Side-chain changes in an antibody Fv modelled against a Dabb family protein

The binder covers a largely helical surface of a Dabb family protein from Actinomycetes, together with adjoining strands and loops. This surface mixes arginines and acidic residues with nonpolar side chains. The target sequence may represent one domain of the protein.

Target: MIKRVVLVRTDRPARIDDELARLAGLRGTVPCLRDIEVAADIGGRCLGYDRMFALSFGDAEDIAAWSDHPAHAPLRTTLLRDAELLVFEYRTPTIISQSDTKHLSY

Starting Fv: VH: QVQLQQSGAELVRPGTSVKMSCKAAGYTFTDYYMGWIKQRPGHGLEWIGDIFPGYGEINYNEKFKVKATLTADTSSVTAYMQLSSLTSEDSAIYYCTRIYDTKENYWGQGTLVTVSA VL: DIVMTQSPSSLAMSVGQKVTLSCKSSQSLFDLLDGDILLAWYQQKPGQSPKMLVYFASKRHSGVPDRFIGSGSGTDFTLTISSVQAEDLADYFCQQDYSIPVTFGAGTKLELK

Predicted starting complex, target first:
């Protein structure tokens, strides 16, 4: 499974929150999205990236299907116009071992 | 079928204002940005800005921020652009475009503005 | 602002010849959200509005003939017309929609000999 986590910073929260609410409303209705999570920061340590969404995909074919989904286009355009993003994508389940920790370097 | 029908040509004097329209059909007007692009002969294409009609949120090219005012009317399914304090440099063809997935994939037919003394 | 530089400014060709148009961006157009290159190509025939040919650097827009081939990576992009037809007489523009302000190349004018 592949998970994409997106942190969002914006000076236009009304537009962004509308798109995130639309995204949340798609949960369980889009086959290529195994899960959708939308959240707001509560810690106050996010450097202004105080909104988050996360998408769970089964595989790379599901990512390609999401790129073609009608809900994807307005989300992408709004984020590029009205927000700054940090994007983190990883494969699950992830196991961190002693050999893997040399790549993470604390 | 997506269609963008723009208002007719304008002949105007320097120092005046002009307001042009772009009537949309064939898609959900409130779900997509509408862009505006200036074309002068020999000067290529310049992006003026775009508007999201669902919220009336607007992005301007800094070069046009004082010159242009973008609005949209969801009840008439029409986007508008007003150009103020016209000079000869504002003489151009102005296009509206629908932005889909970061692509200006439908264009209006253009509105010719001629600023003449 | 992202500068889009096209070359050549004009080109005269015969029907059936292969044409390659160049576009360079002043920075990467790679979209971190979805991993696409936000570069498009447009055709504008005399007296007409621009028409999209290629999006995401290499994908043909619906209804665009197979002879139009977009390619490129990094900051260097090309539009190739594999066998020029008479109806391909037009101006060709590249465009980035990676960041505001959206910017276009100055264009390449394709003329037939």
């Amino acid at each position: 499974m592949i998970k994409r986590v997106v942190l969002v910073r914006t000076d236009r929260p009304a537009r962004i929150d509308d798109e995130l609410a639309r995204l949340a409303g798609l949960r369980g209705t889009v086959p290529c999205l195994r899960d959708i999570e939308v959240a707001a920061d509560i810690g106050g340590r996010c450097l202004g990236y105080d909104r988050m969404f996360a998408l769970s995909f089964g595989d790379a074919e599901d990512i390609a299907a999401w790129s073609d989904h009608p809900a994807h286009a307005p989300l992408r355009t709004t984020l590029l116009r009205d927000a700054e993003l940090l994007v983190f994508e990883y494969r699950t389940p992830t196991i961190i071992s002693q050999s893997d920790t040399k790549h993470l370097s604390y | 079928q997506v269609q963008l029908q723009q208002s007719g040509a304008e002949l105007v004097r320097p120092g005046t204002s002009v307001k042009m329209s772009c009537k949309a059909a064939g898609y959900t007007f409130t779900d997509y940005y509408m862009g505006w692009i200036k074309q002068r002969p020999g000067h290529g294409l310049e992006w003026i800005g775009d508007i999201f009609p669902g919220y009336g949120e607007i992005n301007y090219n800094e070069k046009f921020k004082v010159k242009a005012t973008l609005t949209a009317d969801t009840s008439s399914v029409t986007a508008y652009m007003q150009l103020s304090s016209l000079t000869s440099e504002d003489s151009a063809i102005y296009y509206c475009t629908r932005i889909y997935d970061t692509k200006e994939n439908y264009w209006g037919q253009g509105t010719l503005v001629t600023v003449s003394a | 602002d992202i500068v889009m530089t096209q070359s050549p400014s004009s080109l005269a060709m015969s029907v059936g010849q292969k044409v390659t148009l160049s576009c360079k961006s002043s920075q990467s157009l790679f979209d971190l959200l979805d991993g696409d290159i936000l570069l498009a190509w447009y055709q504008q025939k005399p007296g007409q509005s621009p028409k999209m040919l290629v999006y995401f650097a290499s994908k043909r827009h619906s209804g665009v003939p197979d002879r139009f081939i977009g390619s490129g990576s990094g900051t260097d992009f090309t539009l190739t017309i594999s066998s020029v037809q008479a109806e391909d007489l037009a101006d060709y523009f590249c465009q980035q929609d990676y960041s505001i302000p959206v910017t276009f190349g100055a264009g390449t004018k394709l003329e037939l000999k």

All structures and effects described here come from computation, and none has been tested by experiment. Numbering runs sequentially along each chain and follows no antibody scheme. Binder residues are marked VH or VL, and unmarked residues belong to the target. Each step is compared with the parent sequence, the best design up to that point.

1. VH Y33T, in CDR-H1, has a negative predicted effect. The tyrosine rests against Thr77, whereas the threonine variant yields no reliable binding pose. A short, branched side chain probably cannot replace the ring's broad surface, although no new contacts are available to confirm this.

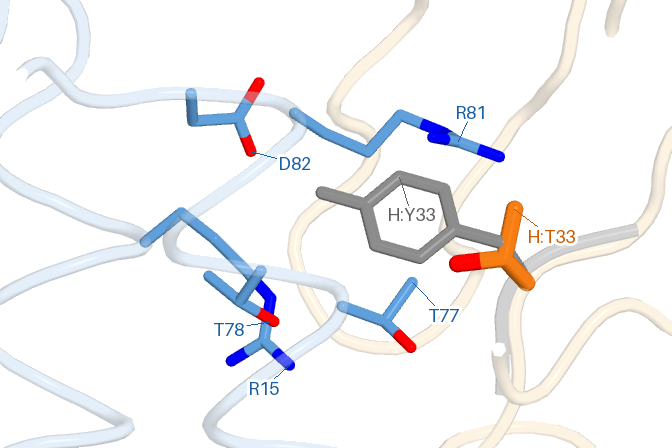
VH Y33T laid onto the parent pose near Arg15, Thr77 and Arg81, with the old side chain gray, the new one orange and target residues blue. These views use one predicted model apiece and draw its polar contacts as dashes; the text counts only contacts that most of the models share.

2. VH F52H, in CDR-H2, is computed to be favorable and joins the parent sequence. The phenylalanine lies against Arg15, while the smaller, more polar histidine only grazes Pro74. Elsewhere, VH Glu57 forms a salt bridge with Arg15, VH Tyr32 meets Pro70 and VL Tyr98 meets Leu80. VH Tyr33 leaves Thr77, and the salt bridges from VH Asp50 to Arg81 and VH Asp101 to Arg76 disappear. The benefit may come from this rearrangement more than from the histidine's own contact.

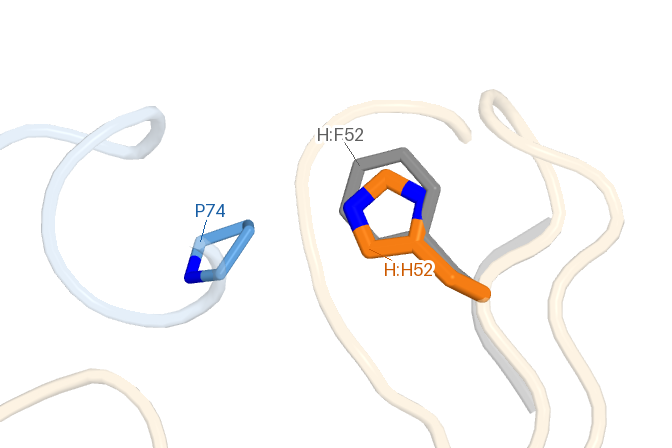
VH F52H beside Pro74, with the old binder laid onto the new pose.

3. With VH Y55E, in CDR-H2, predicted affinity falls. The tyrosine packs against Arg22 and Pro74. Glutamate gives up that packing and places a negative charge close to Glu19, so repulsion probably adds to the cost of losing the ring.

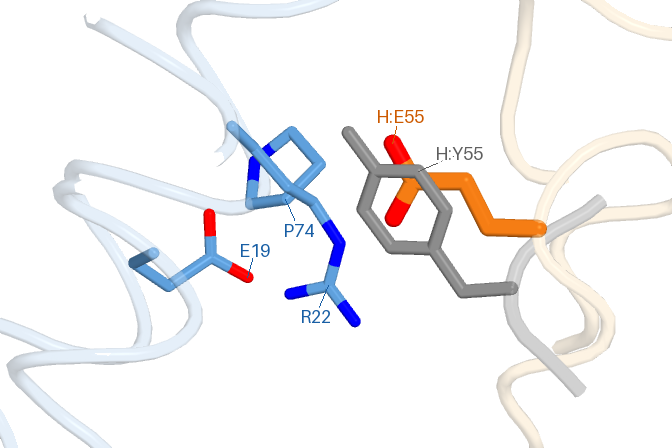
VH Y55E with Glu19, Arg22 and Pro74.

4. VH Y33R is computed to be unfavorable. The tyrosine, now lying against Pro74, gives way to an arginine with no stable target contact. VH Asp101 gains a hydrogen bond to His72, and both it and VL Asp97 gain salt bridges to Arg76, but VL Leu33 loses Leu85. The added polar contacts apparently do not make up for the lost packing.

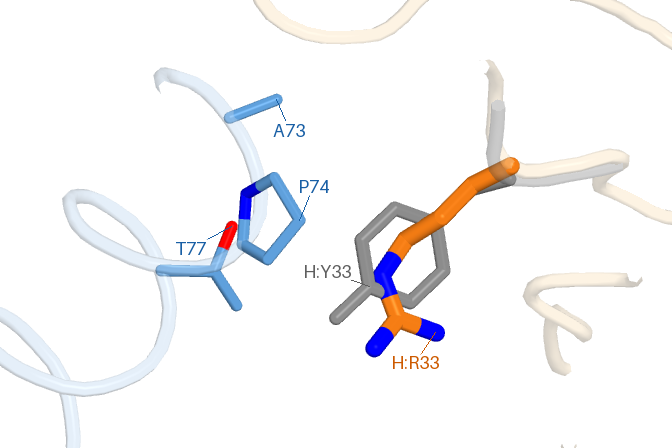
VH Y33R near Ala73, Pro74 and Thr77.

5. The predicted effect of VH Y32L, in CDR-H1, is negative. The tyrosine sits against Pro70, and leucine makes no lasting contact. Aromatic faces pack well on proline rings, and the shorter, branched leucine probably lacks the reach and shape to do so here.

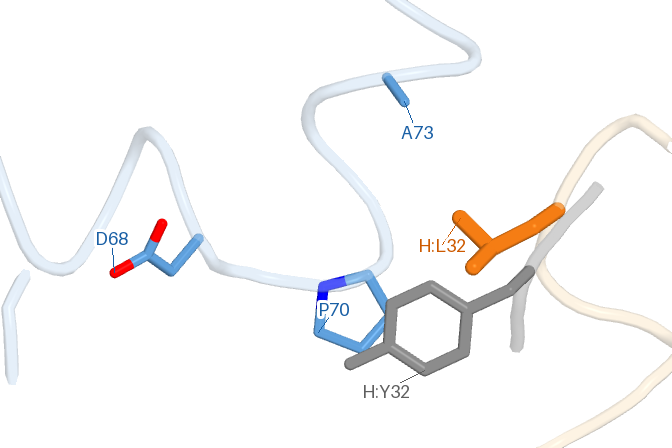
VH Y32L near Asp68, Pro70 and Ala73.

6. Predicted affinity falls with VL D34E, in CDR-L1. Both acids form a salt bridge with Arg4, and both hydrogen-bond to and pack against His72. The variant also gains a salt bridge from VH Asp101 to Arg76. The contacts therefore do not explain the decline.

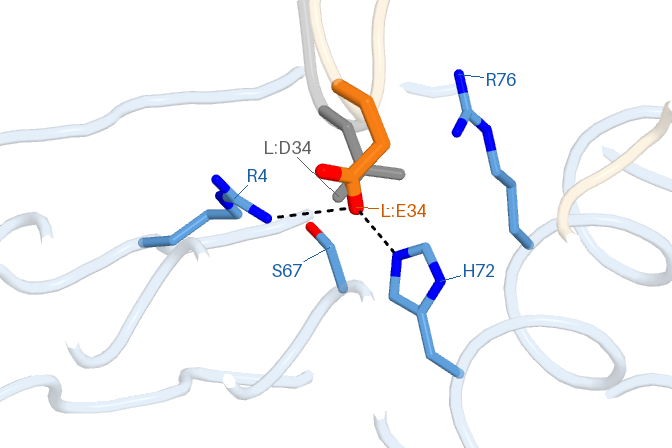
VL D34E with Arg4, Ser67, His72 and Arg76.

7. VH E57L, in CDR-H2, is computed to be roughly neutral and is not carried forward. The glutamate's salt bridge with Arg15 is replaced by glancing leucine contacts with Arg15 and Pro74, while VH Tyr33 gains a hydrogen bond to Thr77. Either the salt bridge contributes little or the new contacts offset its loss.

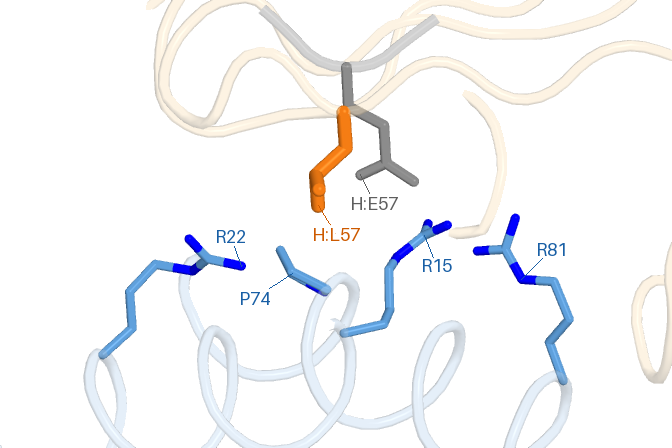
VH E57L near Arg15, Arg22, Pro74 and Arg81.

8. For VL L33M, in CDR-L1, the predicted effect is negative. Leucine packs among Val6, Phe53, Arg76, Leu79 and Leu85, a mostly nonpolar site between strands and helix. Methionine keeps Phe53, Arg76 and Leu79 and adds Leu75 and a backbone hydrogen bond to Arg4, but loses Val6 and Leu85. Branched leucine appears to fit the strand side of this site better than the flexible, linear methionine.

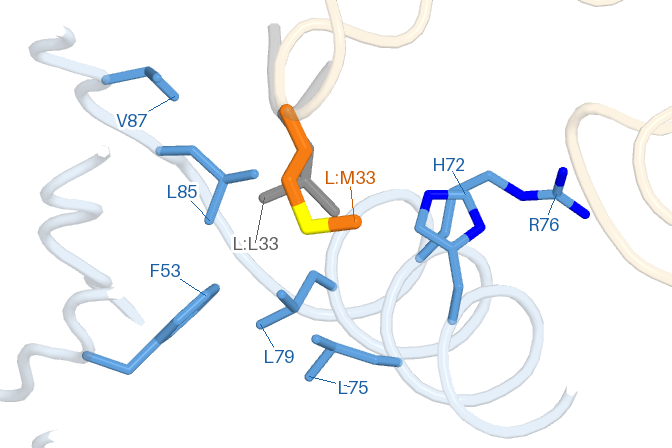
VL L33M among Phe53, Leu75, Arg76, Leu79, Leu85 and Val87.

9. VH K103H, in CDR-H3, lowers predicted affinity. Lysine only brushes Ala64, Ser67 and Asp68, whereas histidine packs against Asp68 and hydrogen-bonds to it. The closer contact does not account for the result. One possibility is that lysine's positive charge suits the acidic Asp68 better than a mostly neutral histidine does.

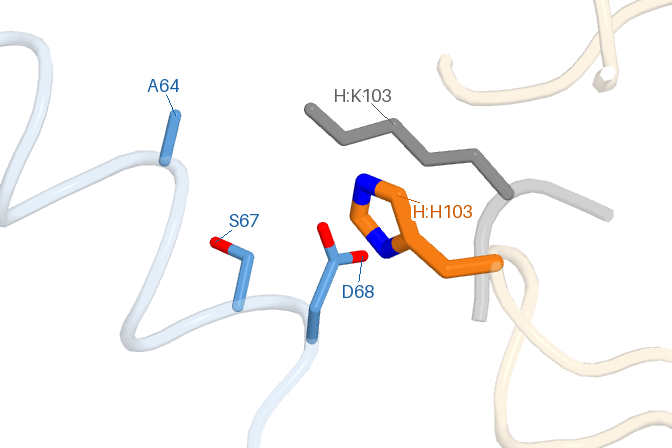
VH K103H with Ala64, Ser67 and Asp68.

10. The change VH H52Q is computed to be unfavorable. The histidine's light touch on Pro74 disappears, glutamine finds no consistent partner, and VH Tyr55 also loses Pro74. Since histidine outperforms both phenylalanine and glutamine, a compact polar ring may best support the surrounding loop.

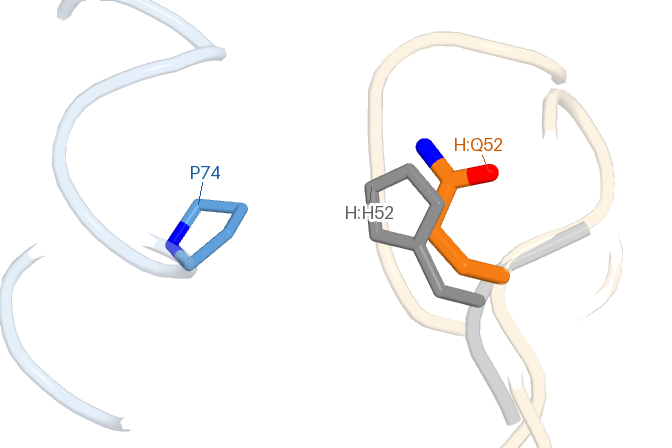
VH H52Q beside Pro74.

11. With VL D31E, in CDR-L1, predicted affinity rises, and the change enters the parent sequence alongside VH F52H. In the preceding parent, the aspartate contacts only Leu80. Glutamate keeps that contact, packs against Arg76 and forms a salt bridge with it, probably because the extra methylene extends its reach. CDR-H1 contacts also shift: VH Asp31 and VH Tyr32 leave Pro70, VH Tyr32 meets Pro74, and VH Tyr33 moves from Pro74 to Thr77 and Arg81.

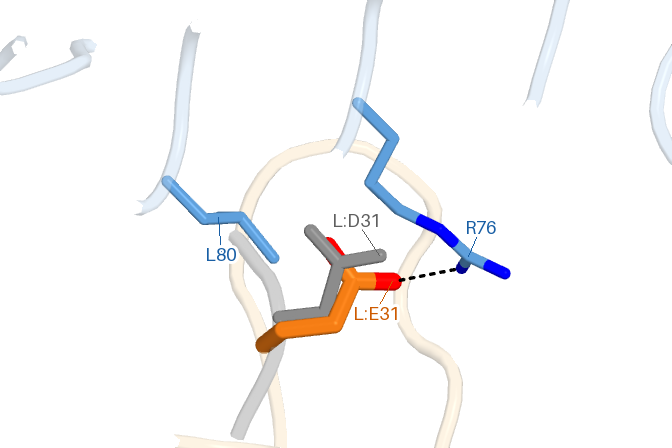
VL D31E with Arg76 and Leu80.

12. VL I100L, in CDR-L3, has a negative predicted effect. Isoleucine makes marginal contact with Arg81, and leucine packs more fully against it, but VL Glu31 loses its salt bridge with Arg76. That interaction may be worth more than the added packing.

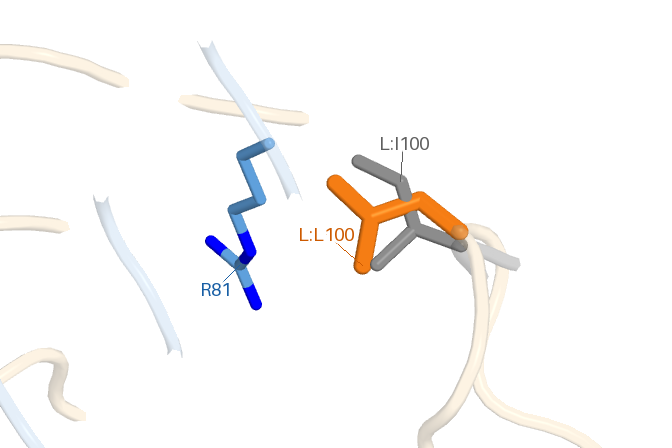
VL I100L beside Arg81.

13. Predicted affinity falls on introducing VL Y98G in CDR-L3. The tyrosine has no stable target contact in this parent, and glycine just grazes Leu80. Across the interface, VH Tyr32 loses Pro74, VH Tyr33 trades Arg81 for Pro74, VH Tyr55 trades Arg15 for Arg22, and VH Asp31 meets Pro70. The tyrosine may help maintain the binder's shape, which a flexible glycine would loosen.

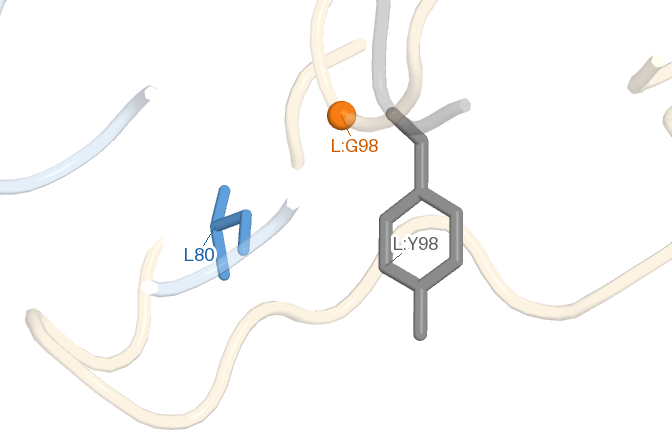
VL Y98G near Leu80.

14. VH I99L, in CDR-H3, leaves predicted affinity essentially unchanged, and the parent sequence is retained. Neither residue contacts the target consistently, although the neighboring VH Tyr100 gains packing on Thr77. The exchange preserves size and hydrophobicity, which probably explains the tolerance.

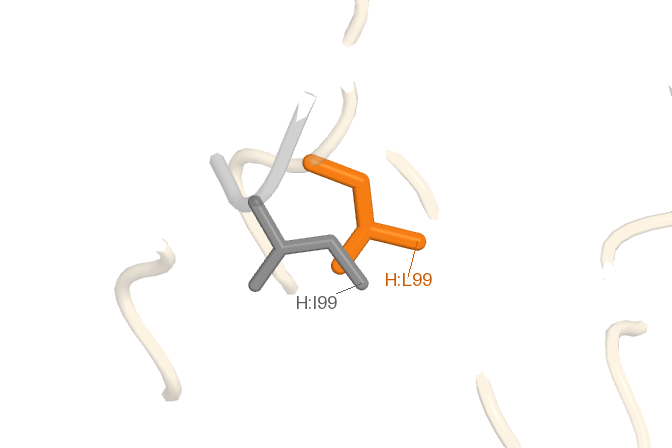
VH I99L, with no target residue close enough to be drawn.

15. VL D34K is computed to be strongly unfavorable. The aspartate bridges Arg4 and Arg76 and both hydrogen-bonds to and packs against His72. With lysine, no dependable pose emerges. Reversing the charge would remove both salt bridges and put a cation between two arginines, a likely cause of the large decline.

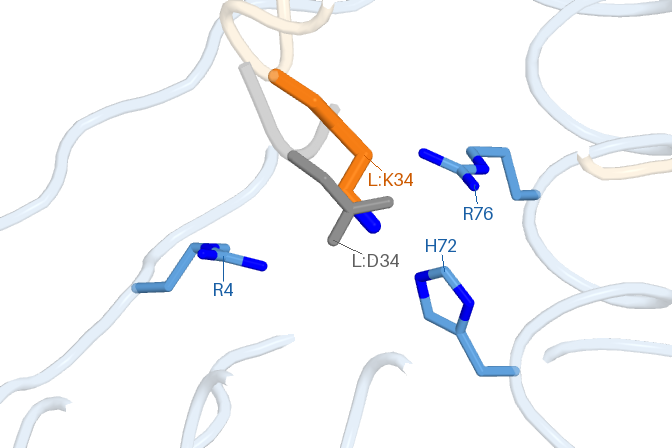
VL D34K laid onto the parent pose with Arg4, His72 and Arg76.

16. Predicted affinity falls sharply with VL L33P. Leucine contacts Val6, Arg76, Leu79 and Leu85, while the proline variant cannot be placed on the target with confidence. Proline is probably too short to fill the site, and its constrained backbone may also displace the acidic residues on either side in CDR-L1.

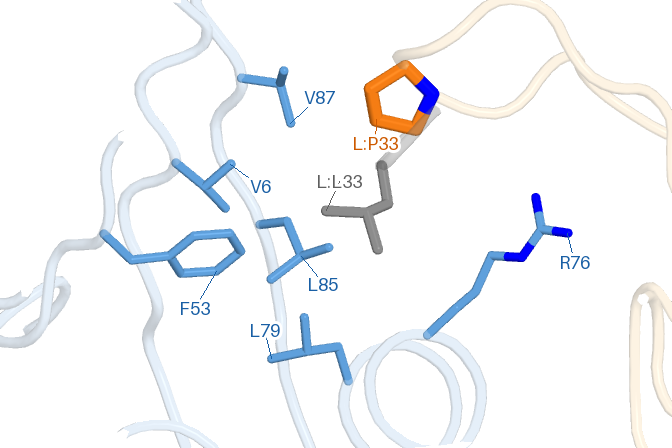
VL L33P laid onto the parent pose among Val6, Phe53, Arg76, Leu79 and Leu85.

17. The predicted effect of VH Y33F is about neutral, so the tyrosine stays. Phenylalanine keeps the packing on Thr77 but loses Arg81. VH Tyr32 gains Pro70, VH Tyr55 shifts from Arg15 to Arg22, and VH Asp101 leaves Ala73. Taken with the threonine and arginine results, this suggests that the aromatic ring matters more than its hydroxyl.

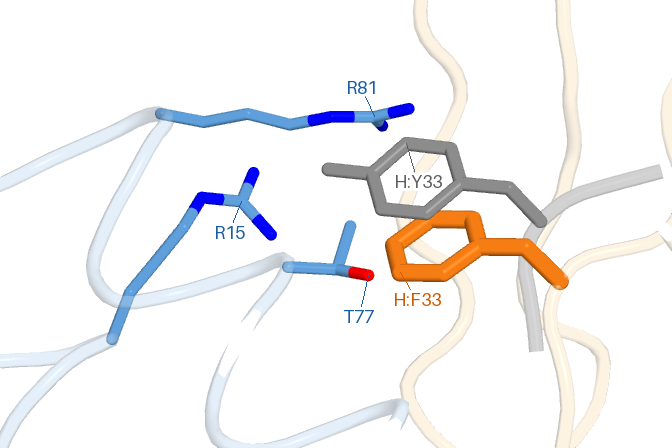
VH Y33F near Arg15, Thr77 and Arg81.

The best design overall is that of step 11, which carries VH F52H and VL D31E. It is computed to be far more favorable than the starting Fv, and its interface is predicted with confidence.

Final Fv: VH: QVQLQQSGAELVRPGTSVKMSCKAAGYTFTDYYMGWIKQRPGHGLEWIGDIHPGYGEINYNEKFKVKATLTADTSSVTAYMQLSSLTSEDSAIYYCTRIYDTKENYWGQGTLVTVSA VL: DIVMTQSPSSLAMSVGQKVTLSCKSSQSLFELLDGDILLAWYQQKPGQSPKMLVYFASKRHSGVPDRFIGSGSGTDFTLTISSVQAEDLADYFCQQDYSIPVTFGAGTKLELK

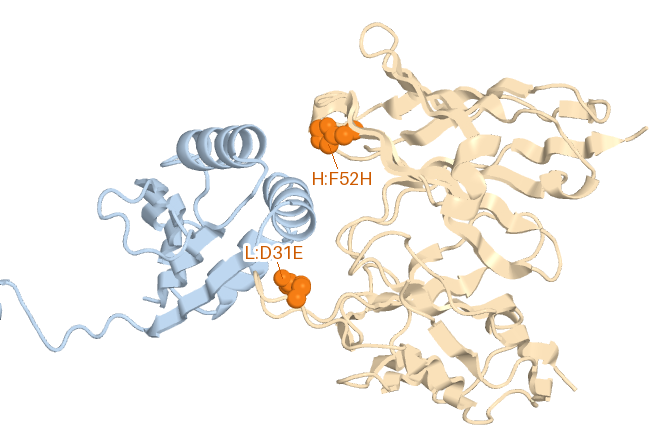
The final complex, with the target pale blue, the binder pale orange and the side chains at VH 52 and VL 31 as orange spheres.

The predictions favor a CDR-L1 that combines negative charge with a well-fitted hydrophobic residue. VL Glu31, VL Asp34 and VL Asp36 all form salt bridges with Arg76, against which VL Phe56 also packs, and VL Asp34 additionally engages Arg4 and His72. The preferred length depends on position, with glutamate at VL 31 and aspartate at VL 34. Between them, VL Leu33 occupies the nonpolar site at Val6, Leu79 and Leu85.

In VH, the predictions favor rings along the helical surface: VH Tyr32 at Pro70 and Pro74, tyrosine or phenylalanine at VH 33 against Thr77, VH Tyr55 at Arg15 and Glu19, and histidine at VH 52. VH Lys103, preferred over histidine, pairs with Asp68 in the final model. VH Asp50 pairs with Arg81, though it is not varied here, and VH Glu57 pairs with Arg12 and Arg15 but lies near Asp82 and can be exchanged for leucine with little predicted effect.

The changes most strongly disfavored are lysine at VL 34 and proline at VL 33. The predictions also argue against an acid beside Glu19, against removing the rings at VH 32, VH 33, VH 52 and VL 98, and against leucine in place of VL Ile100.